Interviewer: The target is the HicA protein, possibly just one domain of it: MTVFKSRKVVSSLKRKGFVEEPRDHMTYTLCDEDGKLTTIWTKVSHNGQDINKYLIKQMSNQTRLSKEDFEDLINCPLSKEMYYKKLRDKGLL

The starting binder is this nanobody: DVQLQESGGGLVQAGGSLRLSCAASGSIDDFSMLGWWRQAPGKEREFVARIFDSGNTKLADSVKGRFTISIDSAENTLALQMNRLKPEDTAVYYCFAVFSRKYWGQGTQVTVSS

With each chain numbered sequentially, how does it sit?

Designer: All structures and binding effects here are predicted by computation, not measured. The binder's CDR2 faces a target helix, with Phe52 against Lys80, Glu81 and Tyr84, and Asp53 forming salt bridges to Lys80 and nearby Arg15. Framework residues Trp37 and Phe47 meet the target loop at Asp34, while CDR3 reaches the target's Lys14 and strand residue Glu20. This design is the initial parent, the best so far against which a mutant is judged.

Interviewer: What happens with Met33 to Ala in CDR1 and Arg50 to Tyr in CDR2?

Designer: The mutant ranks worse. In the parent, Met33 rests on the target's Gly35, and Arg50 hydrogen-bonds to the backbone of target Glu33. The mutant has no reliable pose, and either substitution could be responsible.

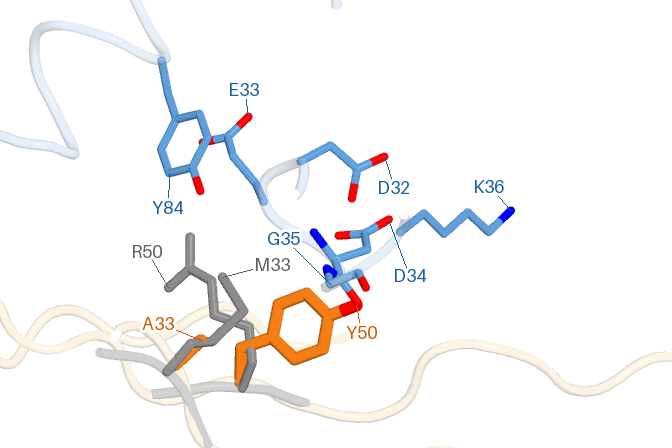
Met33 to Ala and Arg50 to Tyr laid onto the parent's pose near target Glu33 and Gly35, with old side chains gray, new ones orange and target residues blue. These views use one predicted model apiece and draw its polar contacts as dashes; the description keeps to bonds found in a majority of the models.

Interviewer: And Phe99 to Tyr with Lys102 to Leu, both in CDR3?

Designer: Predicted binding is greatly improved, and this becomes the parent. Phe99 lies against the target's Lys14, whereas Tyr99 finds no stable partner in this model. Lys102's hydrogen bond to the target's Gly35 backbone gives way to Leu102 brushing Val19, Gly35 and Leu37. Leucine may suit that nonpolar patch, but such light contacts hardly explain the gain, and neither substitution can be credited alone.

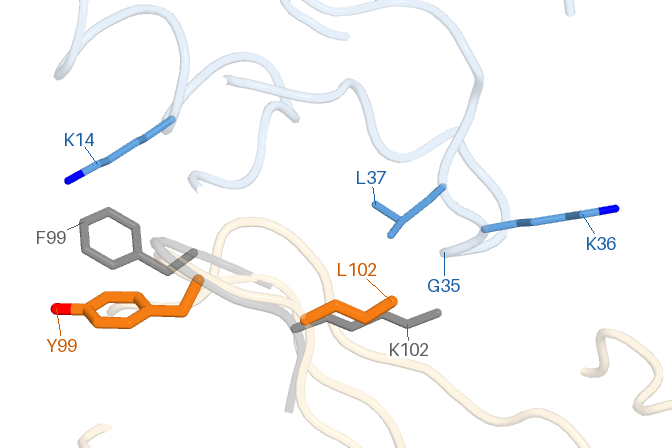
Phe99 to Tyr and Lys102 to Leu, with target Lys14, Gly35 and Leu37.

Interviewer: What about Asp53 to Ser with Arg101 to Lys in CDR3?

Designer: That scores far below the parent. Asp53 pairs with the target's Lys80, while Arg101 only grazes Val19, Glu20 and Pro22. The mutant cannot be placed with confidence, and I suspect the lost negative charge more than the conservative swap.

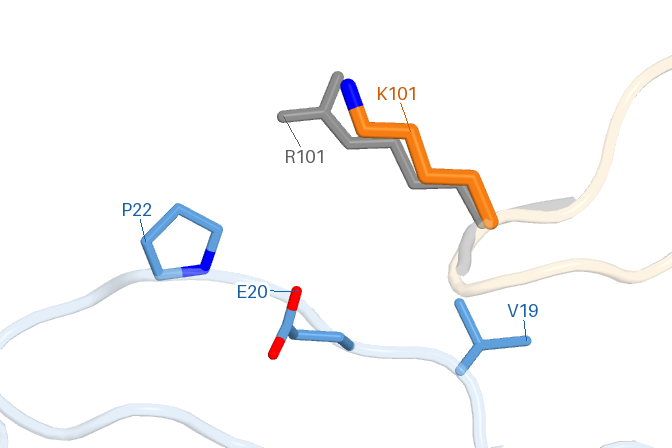
Arg101 to Lys, with target Val19, Glu20 and Pro22.

Interviewer: How does Phe52 to Leu with Ser100 to Arg in CDR3 fare?

Designer: Predicted affinity decreases sharply. The parent's Phe52 nestles among target Glu33, Lys80, Glu81 and Tyr84, and Ser100 touches Lys14 while bonding backbone to backbone with Glu20. No dependable pose emerges, perhaps because leucine lacks the ring's broad face or arginine is too bulky.

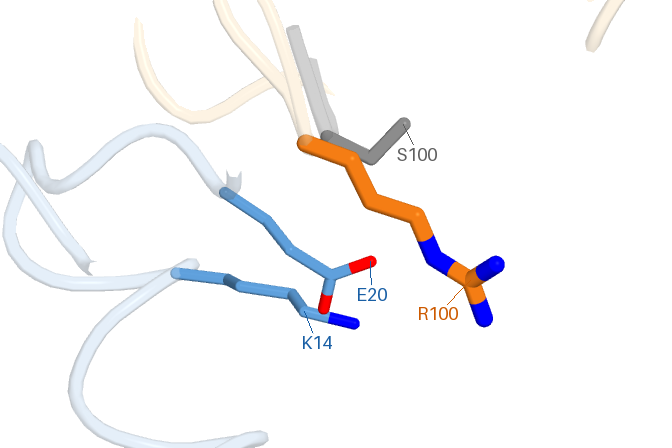
Ser100 to Arg, with target Lys14 and Glu20.

Interviewer: Take Ser54 to Arg in CDR2 with Phe96 to Trp in CDR3.

Designer: It is far inferior by the score. Ser54 hydrogen-bonds to the target's Glu81, and Phe96 sits on Gly35. Both replacements are larger, so crowding is plausible, though the mutant's pose is too uncertain to show it.

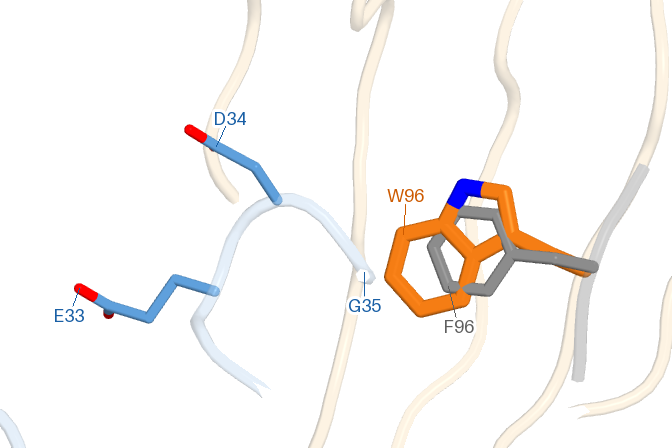
Phe96 to Trp, with target Glu33, Asp34 and Gly35.

Interviewer: What does Phe52 to Tyr do alone?

Designer: It ranks far worse. The ring still meets target Lys80, Glu81 and Tyr84 but loses Glu33, and a salt bridge from the binder's Arg50 to Glu33 goes too. The added hydroxyl seems to disturb that corner.

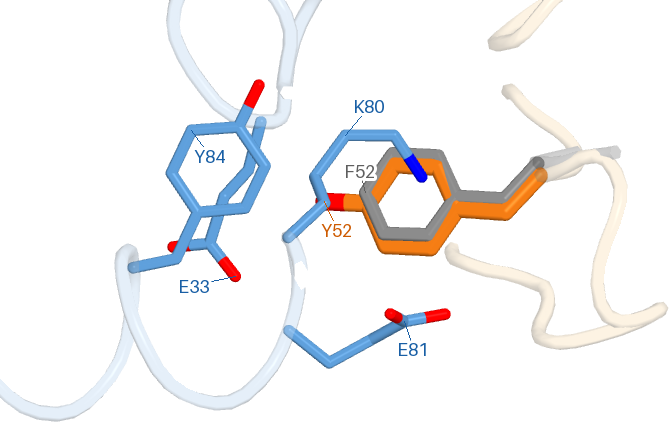
Phe52 to Tyr, with target Glu33, Lys80, Glu81 and Tyr84.

Interviewer: And Tyr99 to Arg with Leu102 to Asp?

Designer: Predicted binding is greatly reduced. The parent's Tyr99 has no steady partner and Leu102 only skims target Val19, Gly35 and Leu37, yet replacing them leaves no credible pose. Arginine near the target's Lys14, or aspartate beside a nonpolar patch, could be unfavorable.

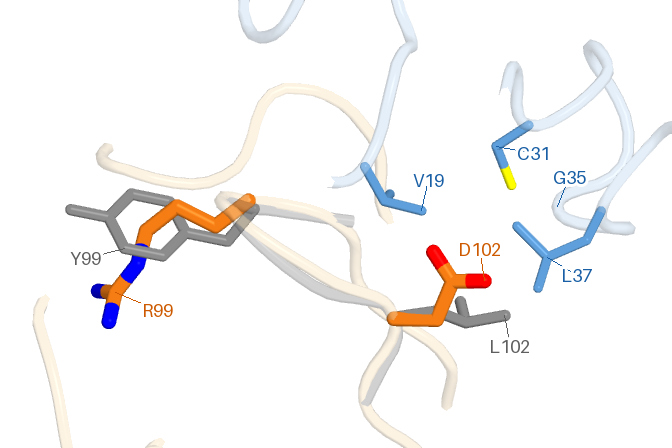
Tyr99 to Arg and Leu102 to Asp laid onto the parent's pose, with target Val19, Gly35 and Leu37.

Interviewer: What about Ser54 to Asn?

Designer: The mutant scores below the parent. Serine's hydrogen bond to the target's Glu81 fades to a faint touch, although the binder's Leu102 settles against Leu37. Asparagine can donate hydrogen bonds too, but its geometry apparently fits less well.

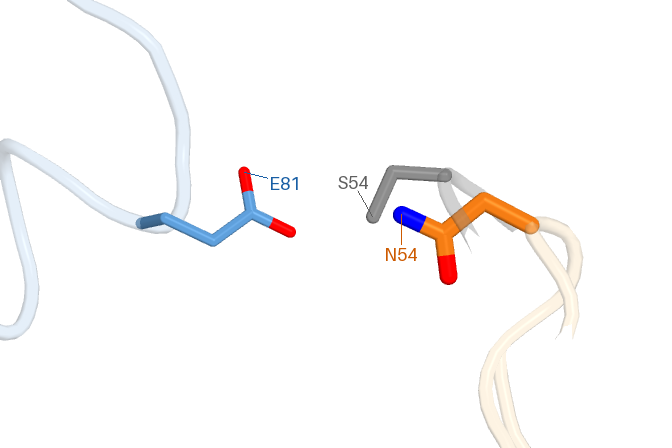
Ser54 to Asn, with target Glu81.

Interviewer: Suppose we combine Phe96 to Leu with Ser100 to Asp.

Designer: Predicted affinity decreases steeply. Phe96 covers the target's Gly35 and Ser100 adjoins Lys14 and Glu20, but the mutant has no trustworthy placement. Losing the ring or bringing a negative charge near Glu20 might explain it.

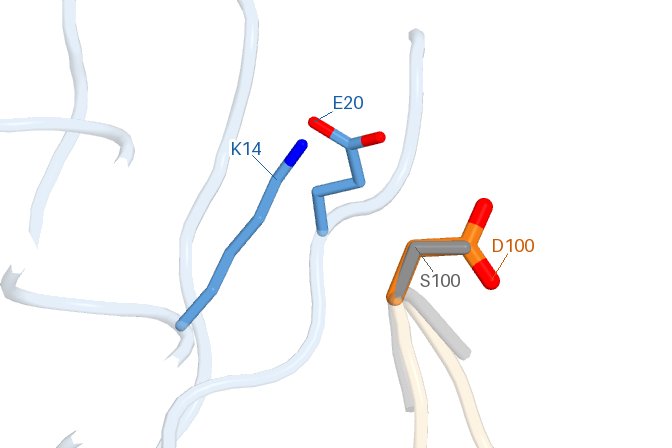
Ser100 to Asp laid onto the parent's pose, with target Lys14 and Glu20.

Interviewer: And Ser100 to Gly?

Designer: It ranks better and becomes the parent. Glycine gives up the contact with target Lys14 but keeps the backbone bond to Glu20. In CDR1, Asp30, Phe31 and Ser32 gain hydrogen bonds with the target's Arg15, while Ser32's bond to Lys80 and Met33's contact with Glu33 disappear. Glycine's small size and flexibility may let the binder settle differently.

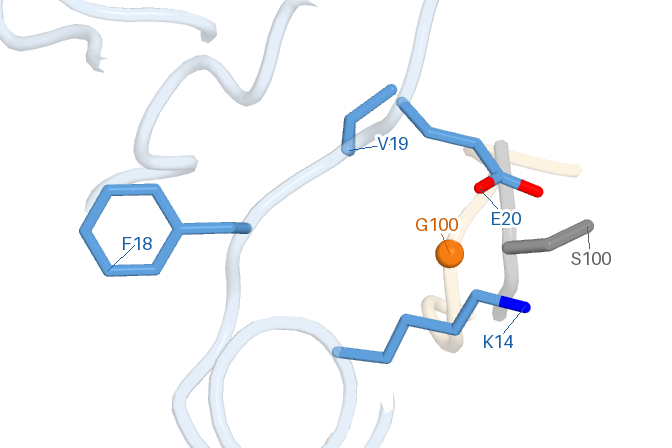
Ser100 to Gly, with target Lys14, Phe18, Val19 and Glu20.

Interviewer: What comes of Tyr99 to Leu with Leu102 to Val?

Designer: This one scores far below the parent. Tyr99 now lies against target Lys14 and Arg15, whereas leucine reaches only Lys14, and the binder's Phe31 loses its bond to Arg15. Val102 stays peripheral, grazing Val19 and Cys31 instead of Val19 and Gly35. A ring may cover those long basic side chains better, though both substitutions could contribute.

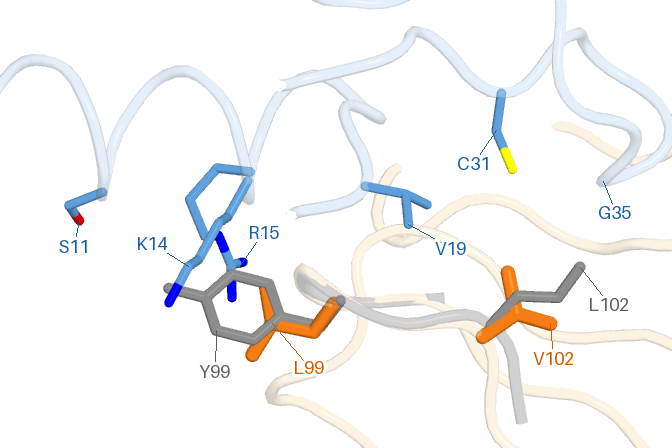
Tyr99 to Leu and Leu102 to Val, with target Lys14, Arg15, Val19 and Cys31.

Interviewer: How about Asp53 to Leu with Tyr99 to Asn?

Designer: It ranks much worse. The substitutions remove the charge that pairs with target Arg15 and Lys80, and the ring lying on Lys14 and Arg15. No convincing pose remains, possibly because Arg15 loses partners on both sides.

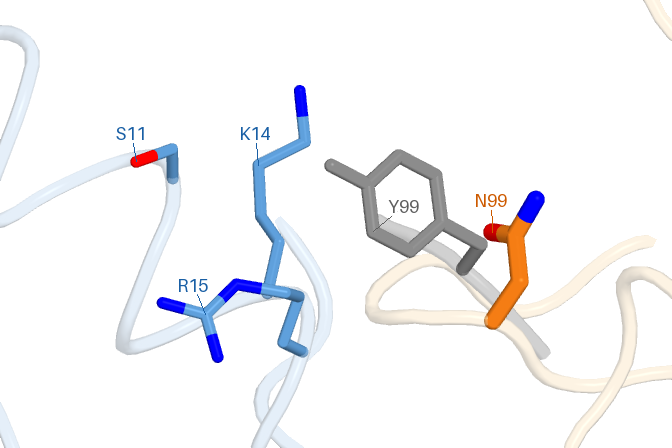
Tyr99 to Asn, with target Ser11, Lys14 and Arg15.

Interviewer: And Ser54 to His?

Designer: Predicted binding is reduced. Histidine makes no lasting contact where serine bonds to the target's Glu81. The binder's Arg50 gains packing against Glu33, but Ser32 loses its bond to the Arg15 backbone. As with asparagine, a larger polar group seems a poor substitute for the short hydroxyl.

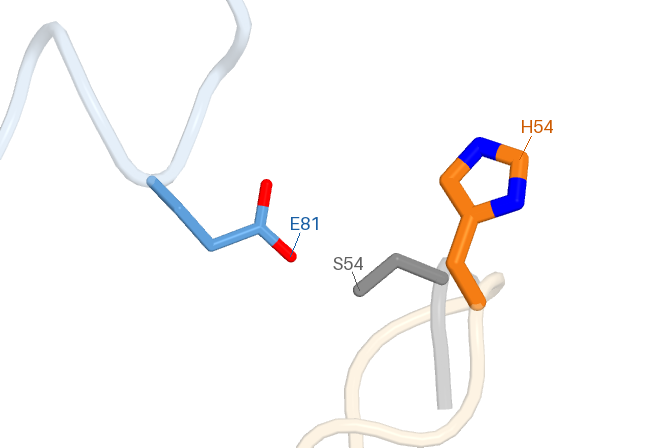
Ser54 to His, with target Glu81.

Interviewer: What does Phe52 to Tyr do in the current parent?

Designer: It is inferior by the score, less severely than before. The ring keeps target Glu81 and Tyr84 but trades Glu33 for Lys80, and the binder's Ser32 loses its bond to Arg15. Tyrosine gives up Glu33 in both backgrounds, suggesting the hydroxyl fits poorly.

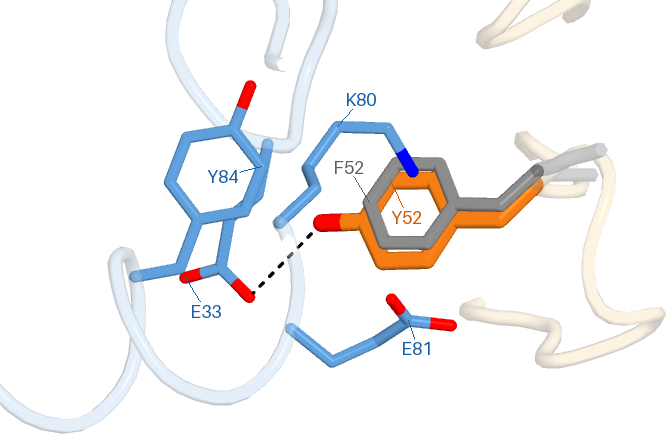
Phe52 to Tyr, with target Glu33, Lys80, Glu81 and Tyr84.

Interviewer: What about the binder's Ser32 to Val?

Designer: Predicted affinity increases, so valine is carried forward. Serine touches the target's Arg15 and bonds to its backbone; valine drops that bond but packs against both Arg15 and Lys80. The binder's Phe31 also loses its bond to Arg15, while Arg50 gains contact with Glu33. Arginine and lysine have hydrocarbon stems, which a compact nonpolar group probably covers well.

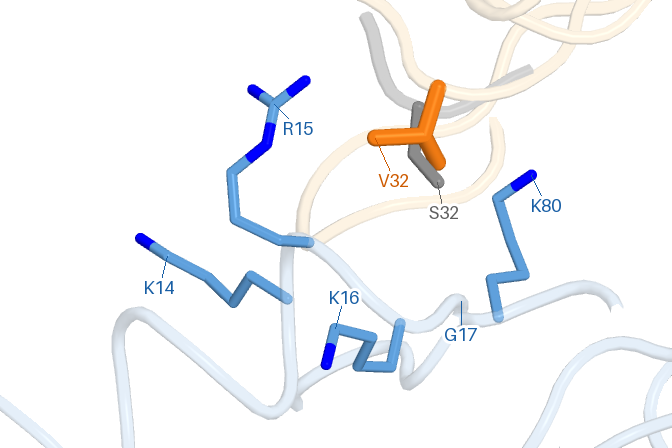
Ser32 to Val, with target Arg15, Gly17 and Lys80.

Interviewer: And Val32 to Gln?

Designer: That mutant is far inferior by the score. Glutamine touches and hydrogen-bonds to the target's Lys80 but abandons Arg15. The binder's Met33 gains contact with Gly35, while Asp53 ends up near the like-charged Glu81. The new bond apparently cannot offset the lost packing and possible repulsion.

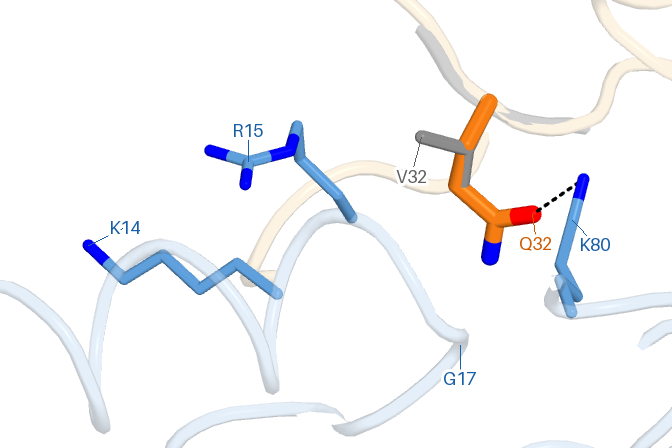
Val32 to Gln, with target Arg15 and Lys80.

Interviewer: How does Tyr99 to Asp fare?

Designer: It scores below the parent. Tyrosine rests on target Lys14 and Arg15, but aspartate holds neither despite its opposite charge. The binder's Asp53 loses its bridge to Arg15 and nears Glu81, and Val98 leaves Cys31, although Leu102 gains packing on Val19. Surface coverage seems to matter more here than charge.

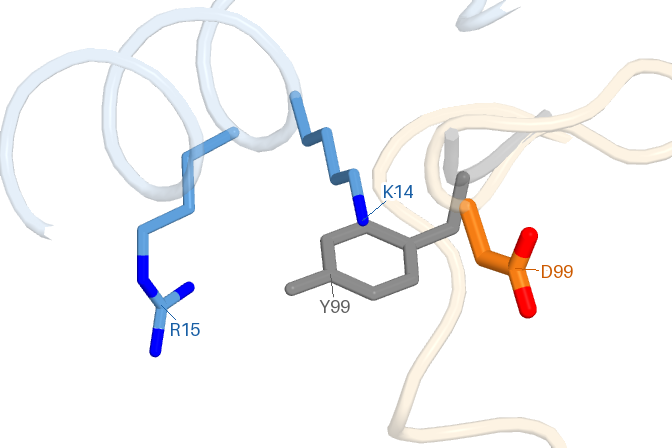
Tyr99 to Asp, with target Lys14 and Arg15.

Interviewer: And Phe52 to Val with Asn56 to Ser, also in CDR2?

Designer: Predicted binding is reduced. Phenylalanine packs against target Glu33, Glu81 and Tyr84, whereas valine merely brushes Lys80 and Glu81. Ser56 lacks even asparagine's faint touch on Glu81. The binder also loses Arg50's packing on Glu33 and Ser54's bond to Glu81. The missing ring is the likelier cause, though this pair doesn't isolate it.

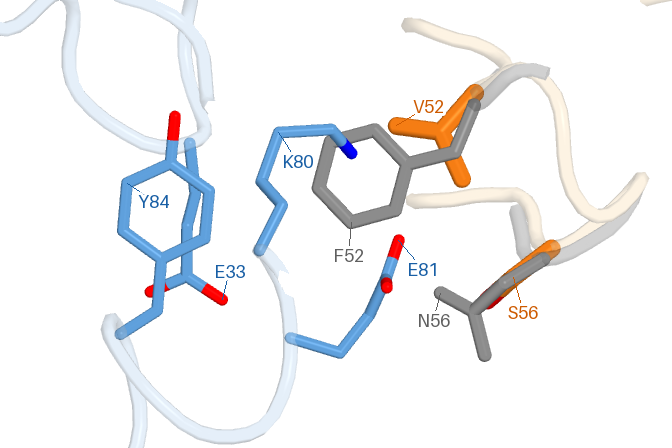
Phe52 to Val and Asn56 to Ser, with target Glu33, Lys80, Glu81 and Tyr84.

Interviewer: Which design is best overall?

Designer: The one carrying Ser32 to Val, Phe99 to Tyr, Ser100 to Gly and Lys102 to Leu. It ranks far better than the start, and its predicted interface is confident.

Its sequence is: DVQLQESGGGLVQAGGSLRLSCAASGSIDDFVMLGWWRQAPGKEREFVARIFDSGNTKLADSVKGRFTISIDSAENTLALQMNRLKPEDTAVYYCFAVYGRLYWGQGTQVTVSS

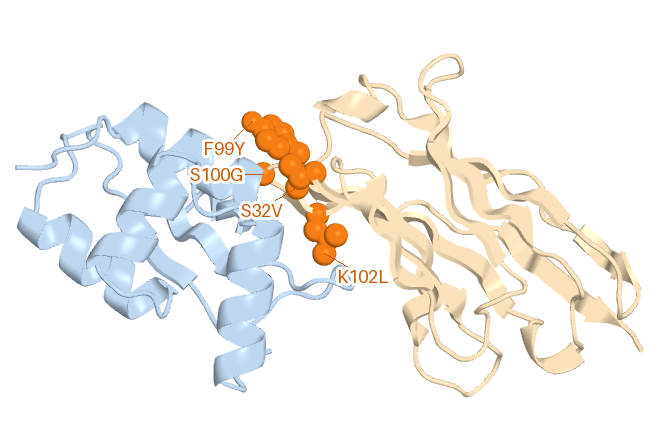
The final complex, with the target pale blue, the binder pale orange and the side chains that differ from the start as orange spheres.

Interviewer: So what does this target want from a binder?

Designer: Around its Lys14, Arg15 and Lys80, the predictions favor packing from a compact nonpolar Val32 and an aromatic Tyr99, alongside salt bridges from Asp53. They favor Phe52's plain ring against target Glu33, Glu81 and Tyr84, Ser54's short hydroxyl at Glu81, and Gly100 bonding through its backbone to Glu20. Leu102 is retained, though its own contribution is unresolved.

The target loop from Glu33 to Gly35 is held by the binder's Met33, Trp37, Phe47, Arg50 and Phe96, with Lys58 bridging to Asp34 and Val98 touching nearby Cys31. None of those is varied alone, so the evidence for them is weaker.

The predictions disfavor tyrosine at binder position 52, larger residues at 54, glutamine at 32 and aspartate at 99. From paired substitutions, they more tentatively disfavor shrinking Phe52, neutralizing Asp53 or putting a charge at 100. Offering a hydrogen bond or an opposite charge appears to help little here if it costs close packing.